Q: What are the two sequences?

A: The target is an SMI1/KNR4 family protein from Paenibacillus: METFERFKFNSRLPFDPGLLKQEHGIDIDDQTLIGLSQYQECWTTDEYVYRILTTEEIREMLDFLQDLACHRGICPLLTDDQSNYIGLYTDGPLRDKVCYLDHEETDLSPGFRHMERFIAKSLQTPGTEWDRLERDYPVVSDRDEQHEHSVHDLKVIQEIDQRLLQEELDEDDMQQLNFSKLTIMPYAESEQICRYLTSDDMFIQEKAVILLRKRNYTAAARSLFEVAKNGMHNGRMAAVFALKQFRTEESKRLLKELKAVLPKPYFT

The starting design is an 82-residue minibinder: MRDRYERGKYAYDSPDGQILRRTRELLRDPEARELLRATGVDLDNPRVREFLRRVGIDPDSEDFRDYRRRIRFIIWFALFAA

The predicted pose of the binder on its target:
């Protein structure tokens, strides 16, 4: 019965999962295939932003991505027809998570725990682009944080940490692994994000600041003050903005001290 | 969802906005596009670095070091995406 239903749903897809497995070693789980088939049944050009790719389109994108080290392990499955893609991690510590391939952005951190989550949100609001879609990641509150999700994501982080110890990774792979680690960090572990505020990578520093701001993690106010004073340009700008958004007595005091020593562009 | 800070970082006078515009300018030059295709977008290639300088991207700067991944990615997508 399950095999019959899977075969029936797969026959409606614009791509052939069997060929992807045979030719590229890409193994897409049954829940993802069933979800994509249901999405395809509902999909229309006028109503939905994202179209499921054909086998040939997926092959072309895989060939295109293979020379981008941090994009290996991502299978693009949907597109807005404007050079942006919804990608599925099919390999590595992030497997089964869903990311967005923006043609002008390099951060491939996941936005959803599984393709079913993306599909559910897209069916509810089919005209909504990724930037405005309510997502599982980045984690910004404890309100929806389930214990099993936190346990799983901490295990993923441990696997990421093991790979970061390998000296074979280039800087781009290391940057992306750290972006993804920060993105999936459980809310209860917000203090671990503060350890990235001293990163020598401006974009990692900036992302850490943005995440602490979005979590309203006011315990970080002193650390953010240090980033505003001594950090790199984007981190400093983000840190000043974060302190403004905290609106605590301490953050207001720290902002007053910063106005005495920082150039005006940081405050506009 | 991107917020006001994240959307505003591409303002005209920001480093992110300037890098994006200059990378797009580089891609308008047919000779630069041909060289980038031929080298597989090798940003260490001396001729590529000369084109980068022509559009105001100093390949010896710390800014270039910070933006190297994004510059290469934008170019790669523009030249090779189907």
């Amino acid at each position: 019965m399950e095999t019959f239903e899977r075969f029936k749903f797969n026959s409606r897809l614009p791509f052939d999962p069997g060929l992807l497995k045979q030719e590229h070693g890409i193994d897409i789980d049954d829940q993802t295939l069933i979800g994509l088939s249901q999405y395809q049944e509902c999909w229309t050009t006028d109503e939905y932003v994202y179209r499921i790719l054909t086998t040939e389109e997926i092959r072309e994108m895989l060939d295109f991505l293979q020379d981008l080290a941090c994009h290996r392990g991502i299978c693009p499955l949907l597109t807005d027809d404007q050079s942006n893609y919804i990608g599925l991690y099919t390999d590595g510590p992030l497997r089964d998570k869903v990311c967005y391939l923006d043609h002008e952005e390099t951060d491939l951190s996941p936005g959803f725990r599984h393709m079913e989550r993306f599909i559910a949100k897209s069916l509810q609001t089919p005209g909504t682009e990724w930037d405005r879609l309510e997502r599982d990641y980045p984690v910004v509150s404890d309100r929806d944080e389930q214990h099993e999700h936190s346990v799983h994501d901490l295990k993923v982080i441990q696997e990421i940490d093991q790979r970061l110890l390998q000296e074979e990774l280039d800087e781009d792979d290391m940057q992306q692994l750290n972006f993804s680690k920060l993105t999936i960090m459980p809310y209860a572990e917000s203090e671990q994000i503060c350890r990235y505020l001293t990163s020598d990578d401006m974009f990692i520093q900036e992302k850490a600041v943005i995440l602490l701001r979005k979590r309203n993690y006011t315990a970080a106010a002193r650390s953010l003050f240090e980033v505003a004073k001594n950090g790199m340009h984007n981190g400093r700008m983000a840190a000043v903005f974060a302190l403004k958004q905290f609106r605590t007595e301490e953050s207001k005091r720290l902002l007053k001290e910063l106005k005495a020593v920082l150039p005006k562009p940081y405050f506009t | 969802m991107r917020d006001r800070y994240e959307r505003g970082k591409y303002a005209y006078d920001s480093p992110d906005g300037q890098i994006l515009r200059r990378t797009r300018e580089l891609l308008r030059d047919p000779e630069a596009r041909e060289l980038l295709r031929a080298t597989g977008v090798d940003l260490d290639n001396p001729r590529v670095r000369e084109f980068l300088r022509r559009v105001g991207i100093d390949p010896d700067s710390e800014d270039f070091r910070d933006y190297r991944r994004r510059i290469r990615f934008i170019i790669w997508f523009a030249l090779f995406a189907a």

Q: What is the site like?

A: On the target, the binder's first helix lies by E206, I210, M237 and F241. Its fifth helix runs from the target's M202 and F203, past an acidic loop holding E104 and E105, to a largely nonpolar patch around F64. All structures and binding outcomes here are computed, not measured.

Q: What does S14T do? The binder's S14 is in a loop and makes no lasting contact with the target.

A: The variant is predicted to bind more tightly and becomes the running best. T14 makes no lasting contact either, so the contacts do not explain the gain.

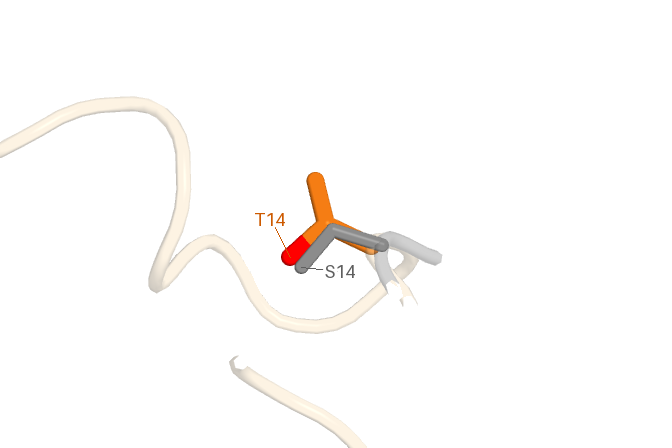
S14T, with no target residue near enough to draw; close-ups show old side chains in gray, new ones in orange and target residues in blue. Dashes in these pictures mark polar contacts in a single prediction; the text counts only contacts that most of the models share.

Q: And E25R/D66H/Y67F? The binder's E25, in helix 2, is off the interface, while D66 and Y67, in helix 5, rest against the target's M202 and F203.

A: The modelled interface improves, and these changes are carried forward. R25 stays off the interface, H66 touches the target's M202, and F67 keeps both neighbours. Shedding a charge and a hydroxyl may suit this greasy patch, but no change is isolated.

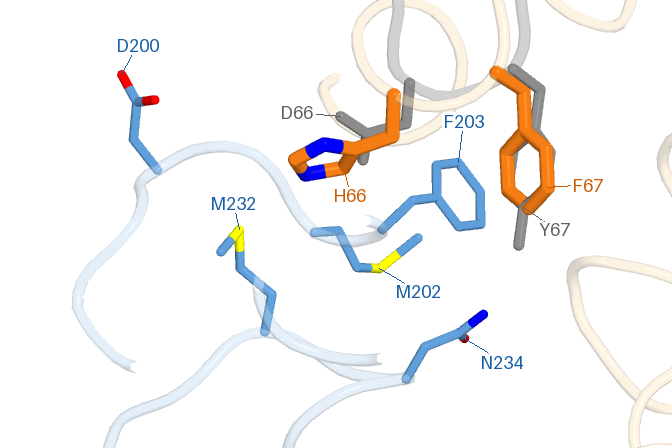
D66H and Y67F beside target D200, M202, F203, M232 and N234.

Q: What about Y5I/L20N/R69D? The binder's Y5 lies against target I210, M237, A238 and F241 and hydrogen-bonds to E206 and the N234 backbone. L20 grazes target E104, and R69 hydrogen-bonds to target Q175, Q176 and the T106 backbone, beside D172.

A: This is a far poorer predicted binder, with no reliable placement on the target. Isoleucine lacks tyrosine's ring and hydroxyl, and aspartate would bring negative charge near the target's D172. Either could matter, as could L20N.

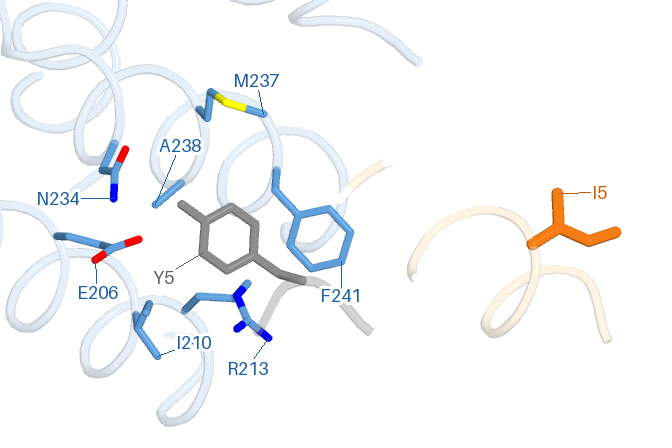
Y5I overlaid on the running best's pose, with target E206, I210, R213, N234, M237, A238 and F241.

Q: How does G8A/N45H/A82S fare? None of these binder residues, in helix 1, a loop and the tail, steadily touches the target.

A: Predicted binding is essentially unchanged, so the running best stays. The new side chains form no lasting contacts either, which fits the neutral result.

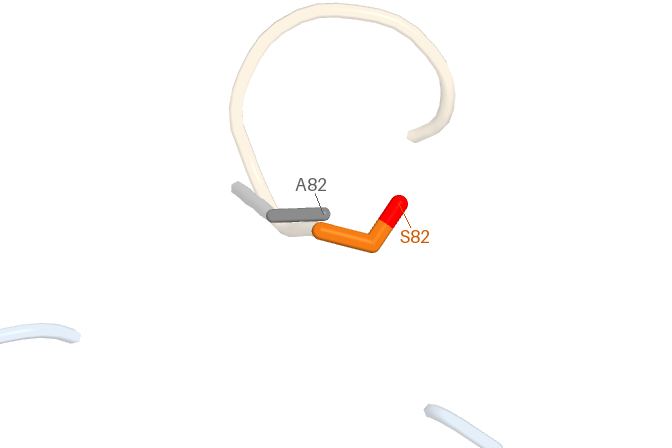
A82S, with no target residue near enough to draw.

Q: What happens with F80D? The binder's F80, late in helix 5, sits against the target's F64.

A: It is predicted to impair binding and is dropped. D80 still reaches F64, but the binder's A81 no longer does. A small charged group is probably a poor substitute for a ring against this aromatic surface.

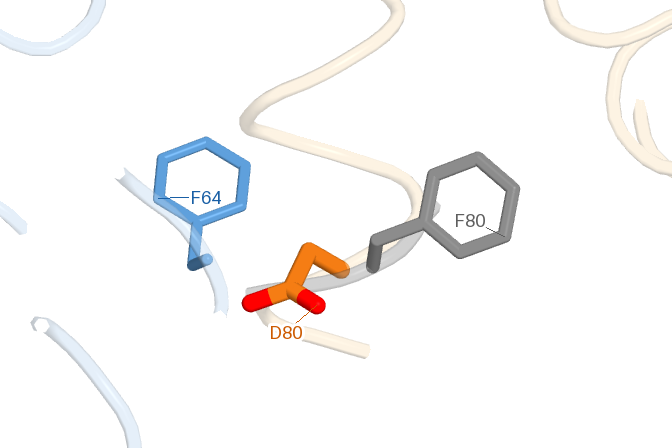
F80D beside target F64.

Q: And F73R? The binder's F73, midway along helix 5, nestles among target L68, H71, H103, E105 and T106.

A: The variant is predicted to bind more weakly and is set aside. R73 hydrogen-bonds to the target's H71 and the backbone of D102 and E105, but gives up the packing against L68, H71 and H103. The new polar bonds apparently do not repay the loss of the ring's fit.

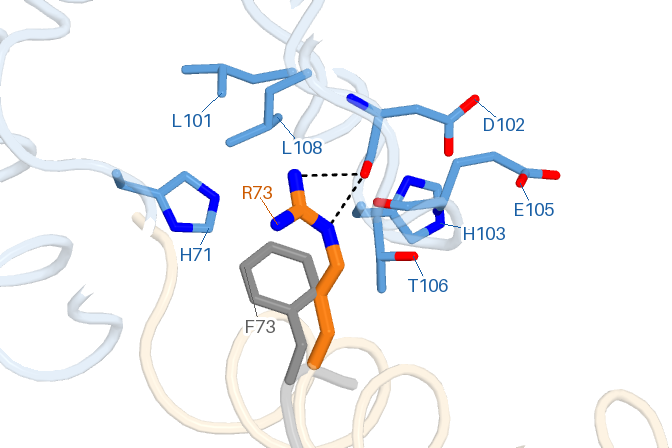
F73R among target H71, L101, D102, H103, E105, T106 and L108.

Q: What about L20A/F67I/I74A? The binder's L20 brushes target E104, I74 rests on it, and F67 covers target M202 and F203.

A: The modelled interface deteriorates sharply, and no dependable pose emerges. All three side chains shrink, which could remove packing against the target or within the binder itself. Their effects cannot be separated.

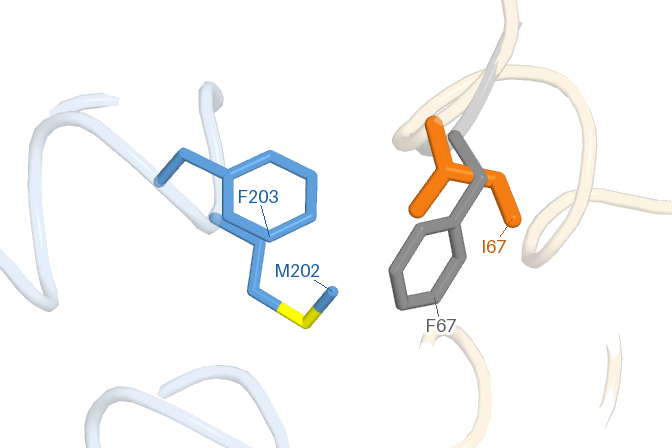
F67I beside target M202 and F203.

Q: How about D3E/L20S/F67D? The binder's D3, near its N terminus, forms a salt bridge with target R213. L20 and F67 sit as before.

A: The changes are predicted to impair binding severely, leaving the binder's position uncertain. D3E keeps its charge, so the likelier causes are an acid facing the target's M202 and F203 or the loss of the leucine.

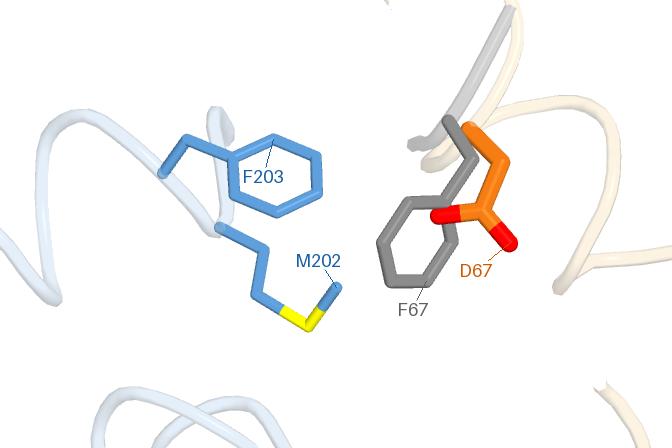
F67D beside target M202 and F203.

Q: What does R24K/F67N/F73R do? The binder's R24, in helix 2, pairs with target E104, while F67 and F73 fill their helix 5 sites.

A: It is predicted to bind much more weakly. K24 keeps the salt bridge, N67 touches target F203 but loses M202, and R73 again trades packing for hydrogen bonds. F73R alone costs less, so the other changes probably add harm, with F67N the more plausible source.

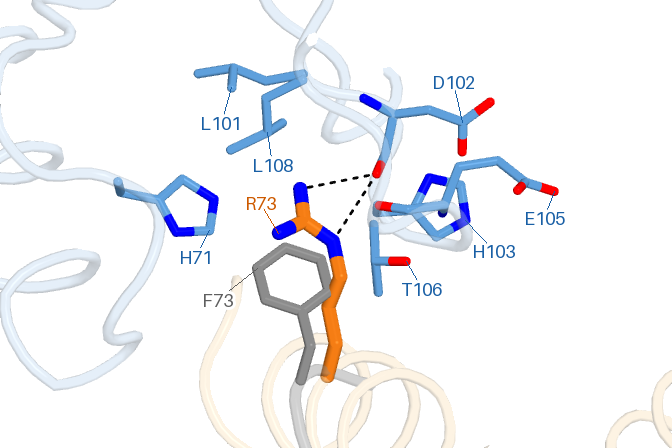
F73R with target H71, L101, D102, H103, E105, T106 and L108.

Q: And Y5V/F67L/R70K? The binder's Y5 lies in its site by target E206 and M237, F67 meets target M202 and F203, and R70 forms a salt bridge with target E105.

A: The result is a much poorer predicted binder. The pose shifts, V5 has no lasting contact, and the binder's Y10 moves in against target E206, M237 and A238. L67 retains only F203, while K70 preserves the salt bridge. One tyrosine replacing another suggests that this site favors a ring with a hydroxyl, though Y5V is not isolated.

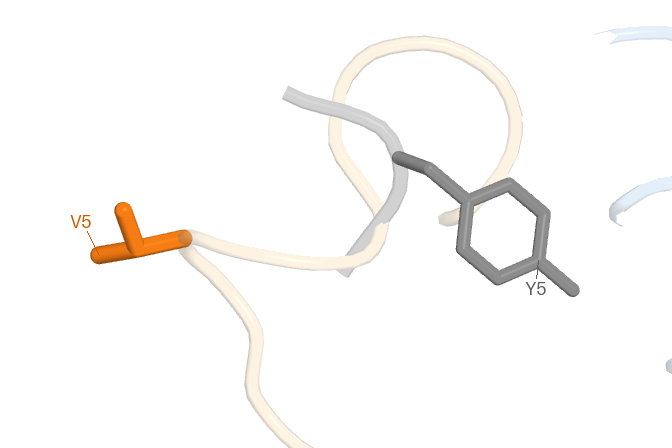
Y5V, with the old binder overlaid on the new pose and no target residue near enough to draw.

Q: What about G8A/Y12P/W76E? The binder's G8 and loop residue Y12 have no steady partner, and W76, in helix 5, leans on target F64, D67 and L68.

A: These changes are predicted to improve binding, giving a new running best. A8 now touches target F241, P12 makes no lasting contact, and E76 still meets F64 and L68. The binder's F80 also extends to target E60 and M61. Removing the bulky tryptophan may let helix 5 settle, and proline may stiffen the loop. No change can take the credit, and G8A was also part of a neutral variant.

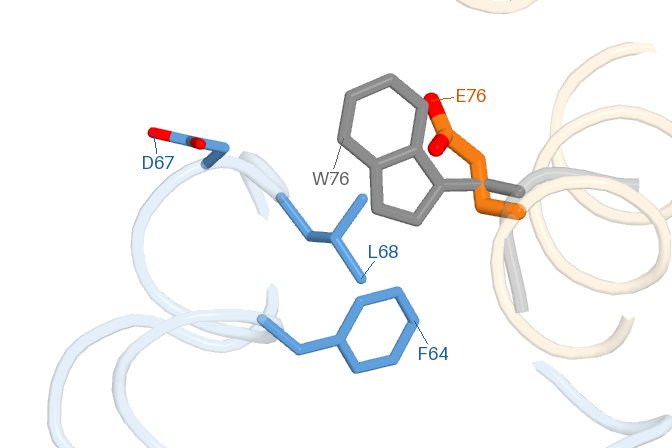
W76E beside target F64, D67 and L68.

Q: How does K9R/P15K/F77I fare? The binder's K9 pairs with target E206 and touches M237, P15 rests on target H233, and F77 fits among target F64, S83, Y85 and H103.

A: The modelled interface deteriorates greatly, so the running best stands. R9 bridges to both target E105 and E206, and K15 still meets H233, but I77 keeps only F64. The shorter, branched side chain seems unable to fill the ring's pocket, although the other changes may contribute.

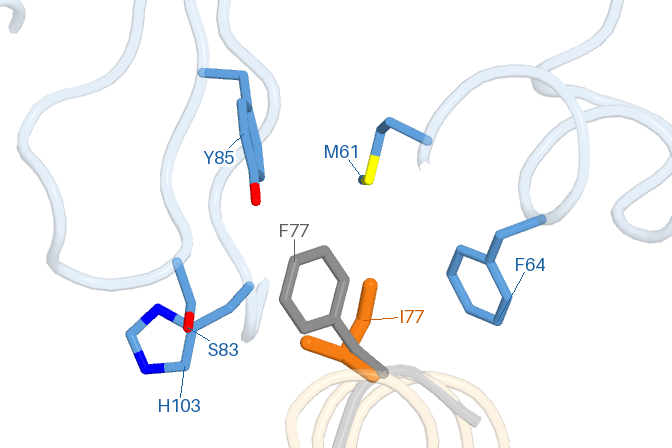
F77I among target M61, F64, S83, Y85 and H103.

Q: And E6L/F73H/F80H? The binder's E6 has no steady contact in the running best, F73 occupies its pocket by target L68 and H71, and F80 spans target E60, M61 and F64.

A: Predicted binding is far weaker, with no trustworthy pose. Histidine keeps a ring but is smaller and more polar. That fits the losses from single polar replacements at 73 and 80, though E6L may also play a part.

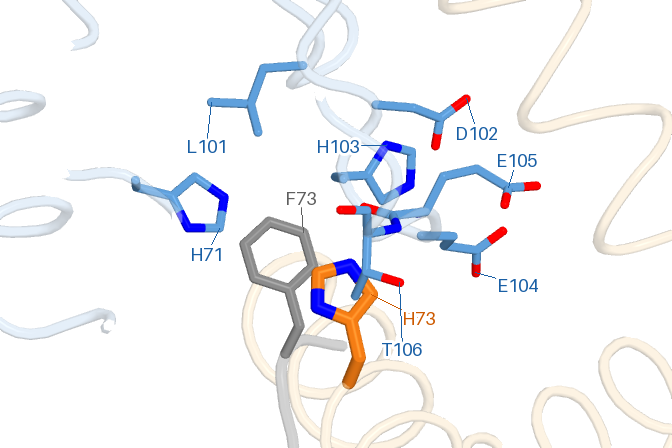
F73H overlaid on the running best's pose, with target H71, L101, D102, H103, E104, E105 and T106.

Q: What does Y10P do? The binder's Y10, in helix 1, hydrogen-bonds to target E105.

A: The variant is a poorer predicted binder and is not kept. P10 only skims E105, and the binder's Y5 loses its hydrogen bonds to target E206 and N234. Proline lacks both the hydroxyl and a backbone NH, so it probably distorts the helix as well as removing a bond.

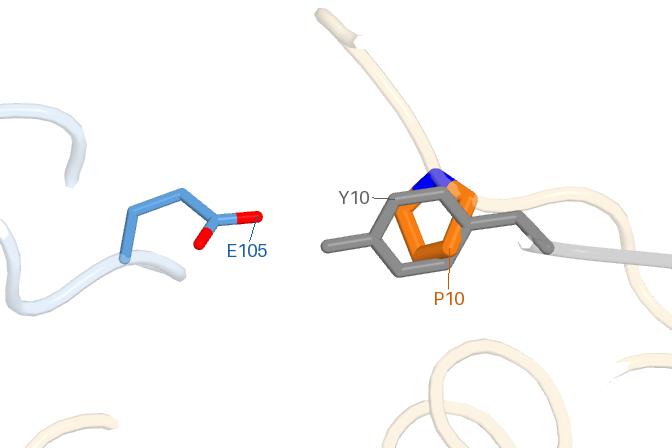
Y10P beside target E105.

Q: What about A8M/R70K/F77Q? The binder's A8 touches target F241, R70 engages target E105 and the E104 backbone, and F77 sits in its pocket by target Y85.

A: It is predicted to bind far more weakly, and no convincing pose is found. Methionine may crowd the target's F241, lysine offers fewer hydrogen-bonding options, and glutamine puts a polar group in an aromatic pocket. Any of these could be responsible.

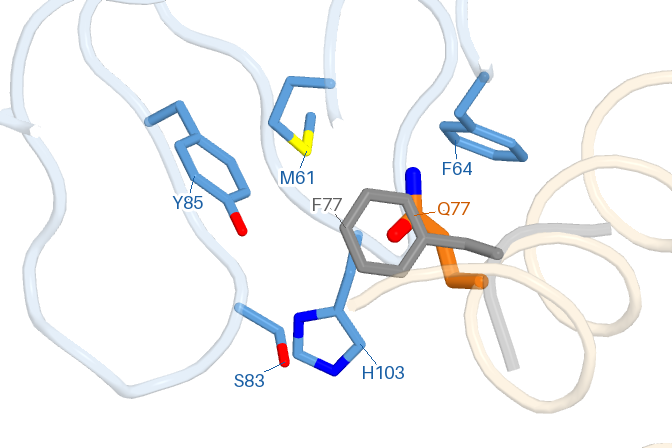
F77Q overlaid on the running best's pose, with target M61, F64, S83, Y85 and H103.

Q: Which design is best overall?

A: The one carrying G8A/Y12P/S14T/E25R/D66H/Y67F/W76E is a far better predicted binder than the start, and its interface is modelled with confidence: MRDRYERAKYAPDTPDGQILRRTRRLLRDPEARELLRATGVDLDNPRVREFLRRVGIDPDSEDFRHFRRRIRFIIEFALFAA

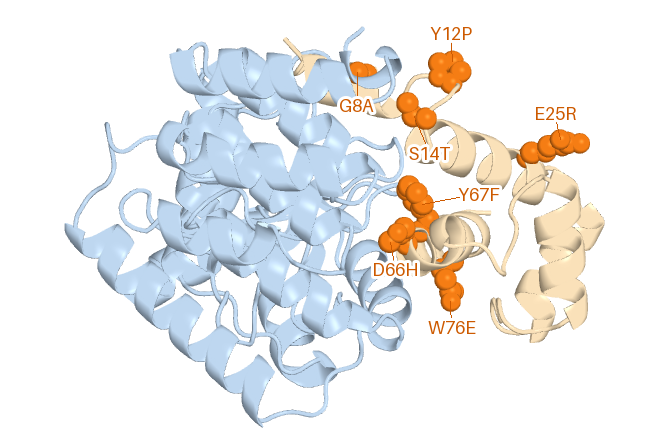
The final complex, with the target in pale blue, the binder in pale orange and side chains that differ from the start as orange spheres.

Q: What does this target want from a binder?

A: The predictions favor phenylalanines along helix 5: F67 on the target's M202 and F203, F73 by L68 and H103, F77 by Y85, and F80 on F64. Single changes support this at 73 and 80, whereas the case for 67 and 77 rests on combined changes. Position 76 does not need a ring.

In helix 1, they favor tyrosines at 5 and 10, bonded to the target's E206 and E105, and alanine fits at 8. The binder's basic K9, R24, R69 and R70 complement the acidic surface, while its D3 pairs with the target's R213.

The predictions argue against polar or smaller replacements for the four phenylalanines and against proline at 10. Replacing Y5 or L20 also looks risky, though neither was changed alone.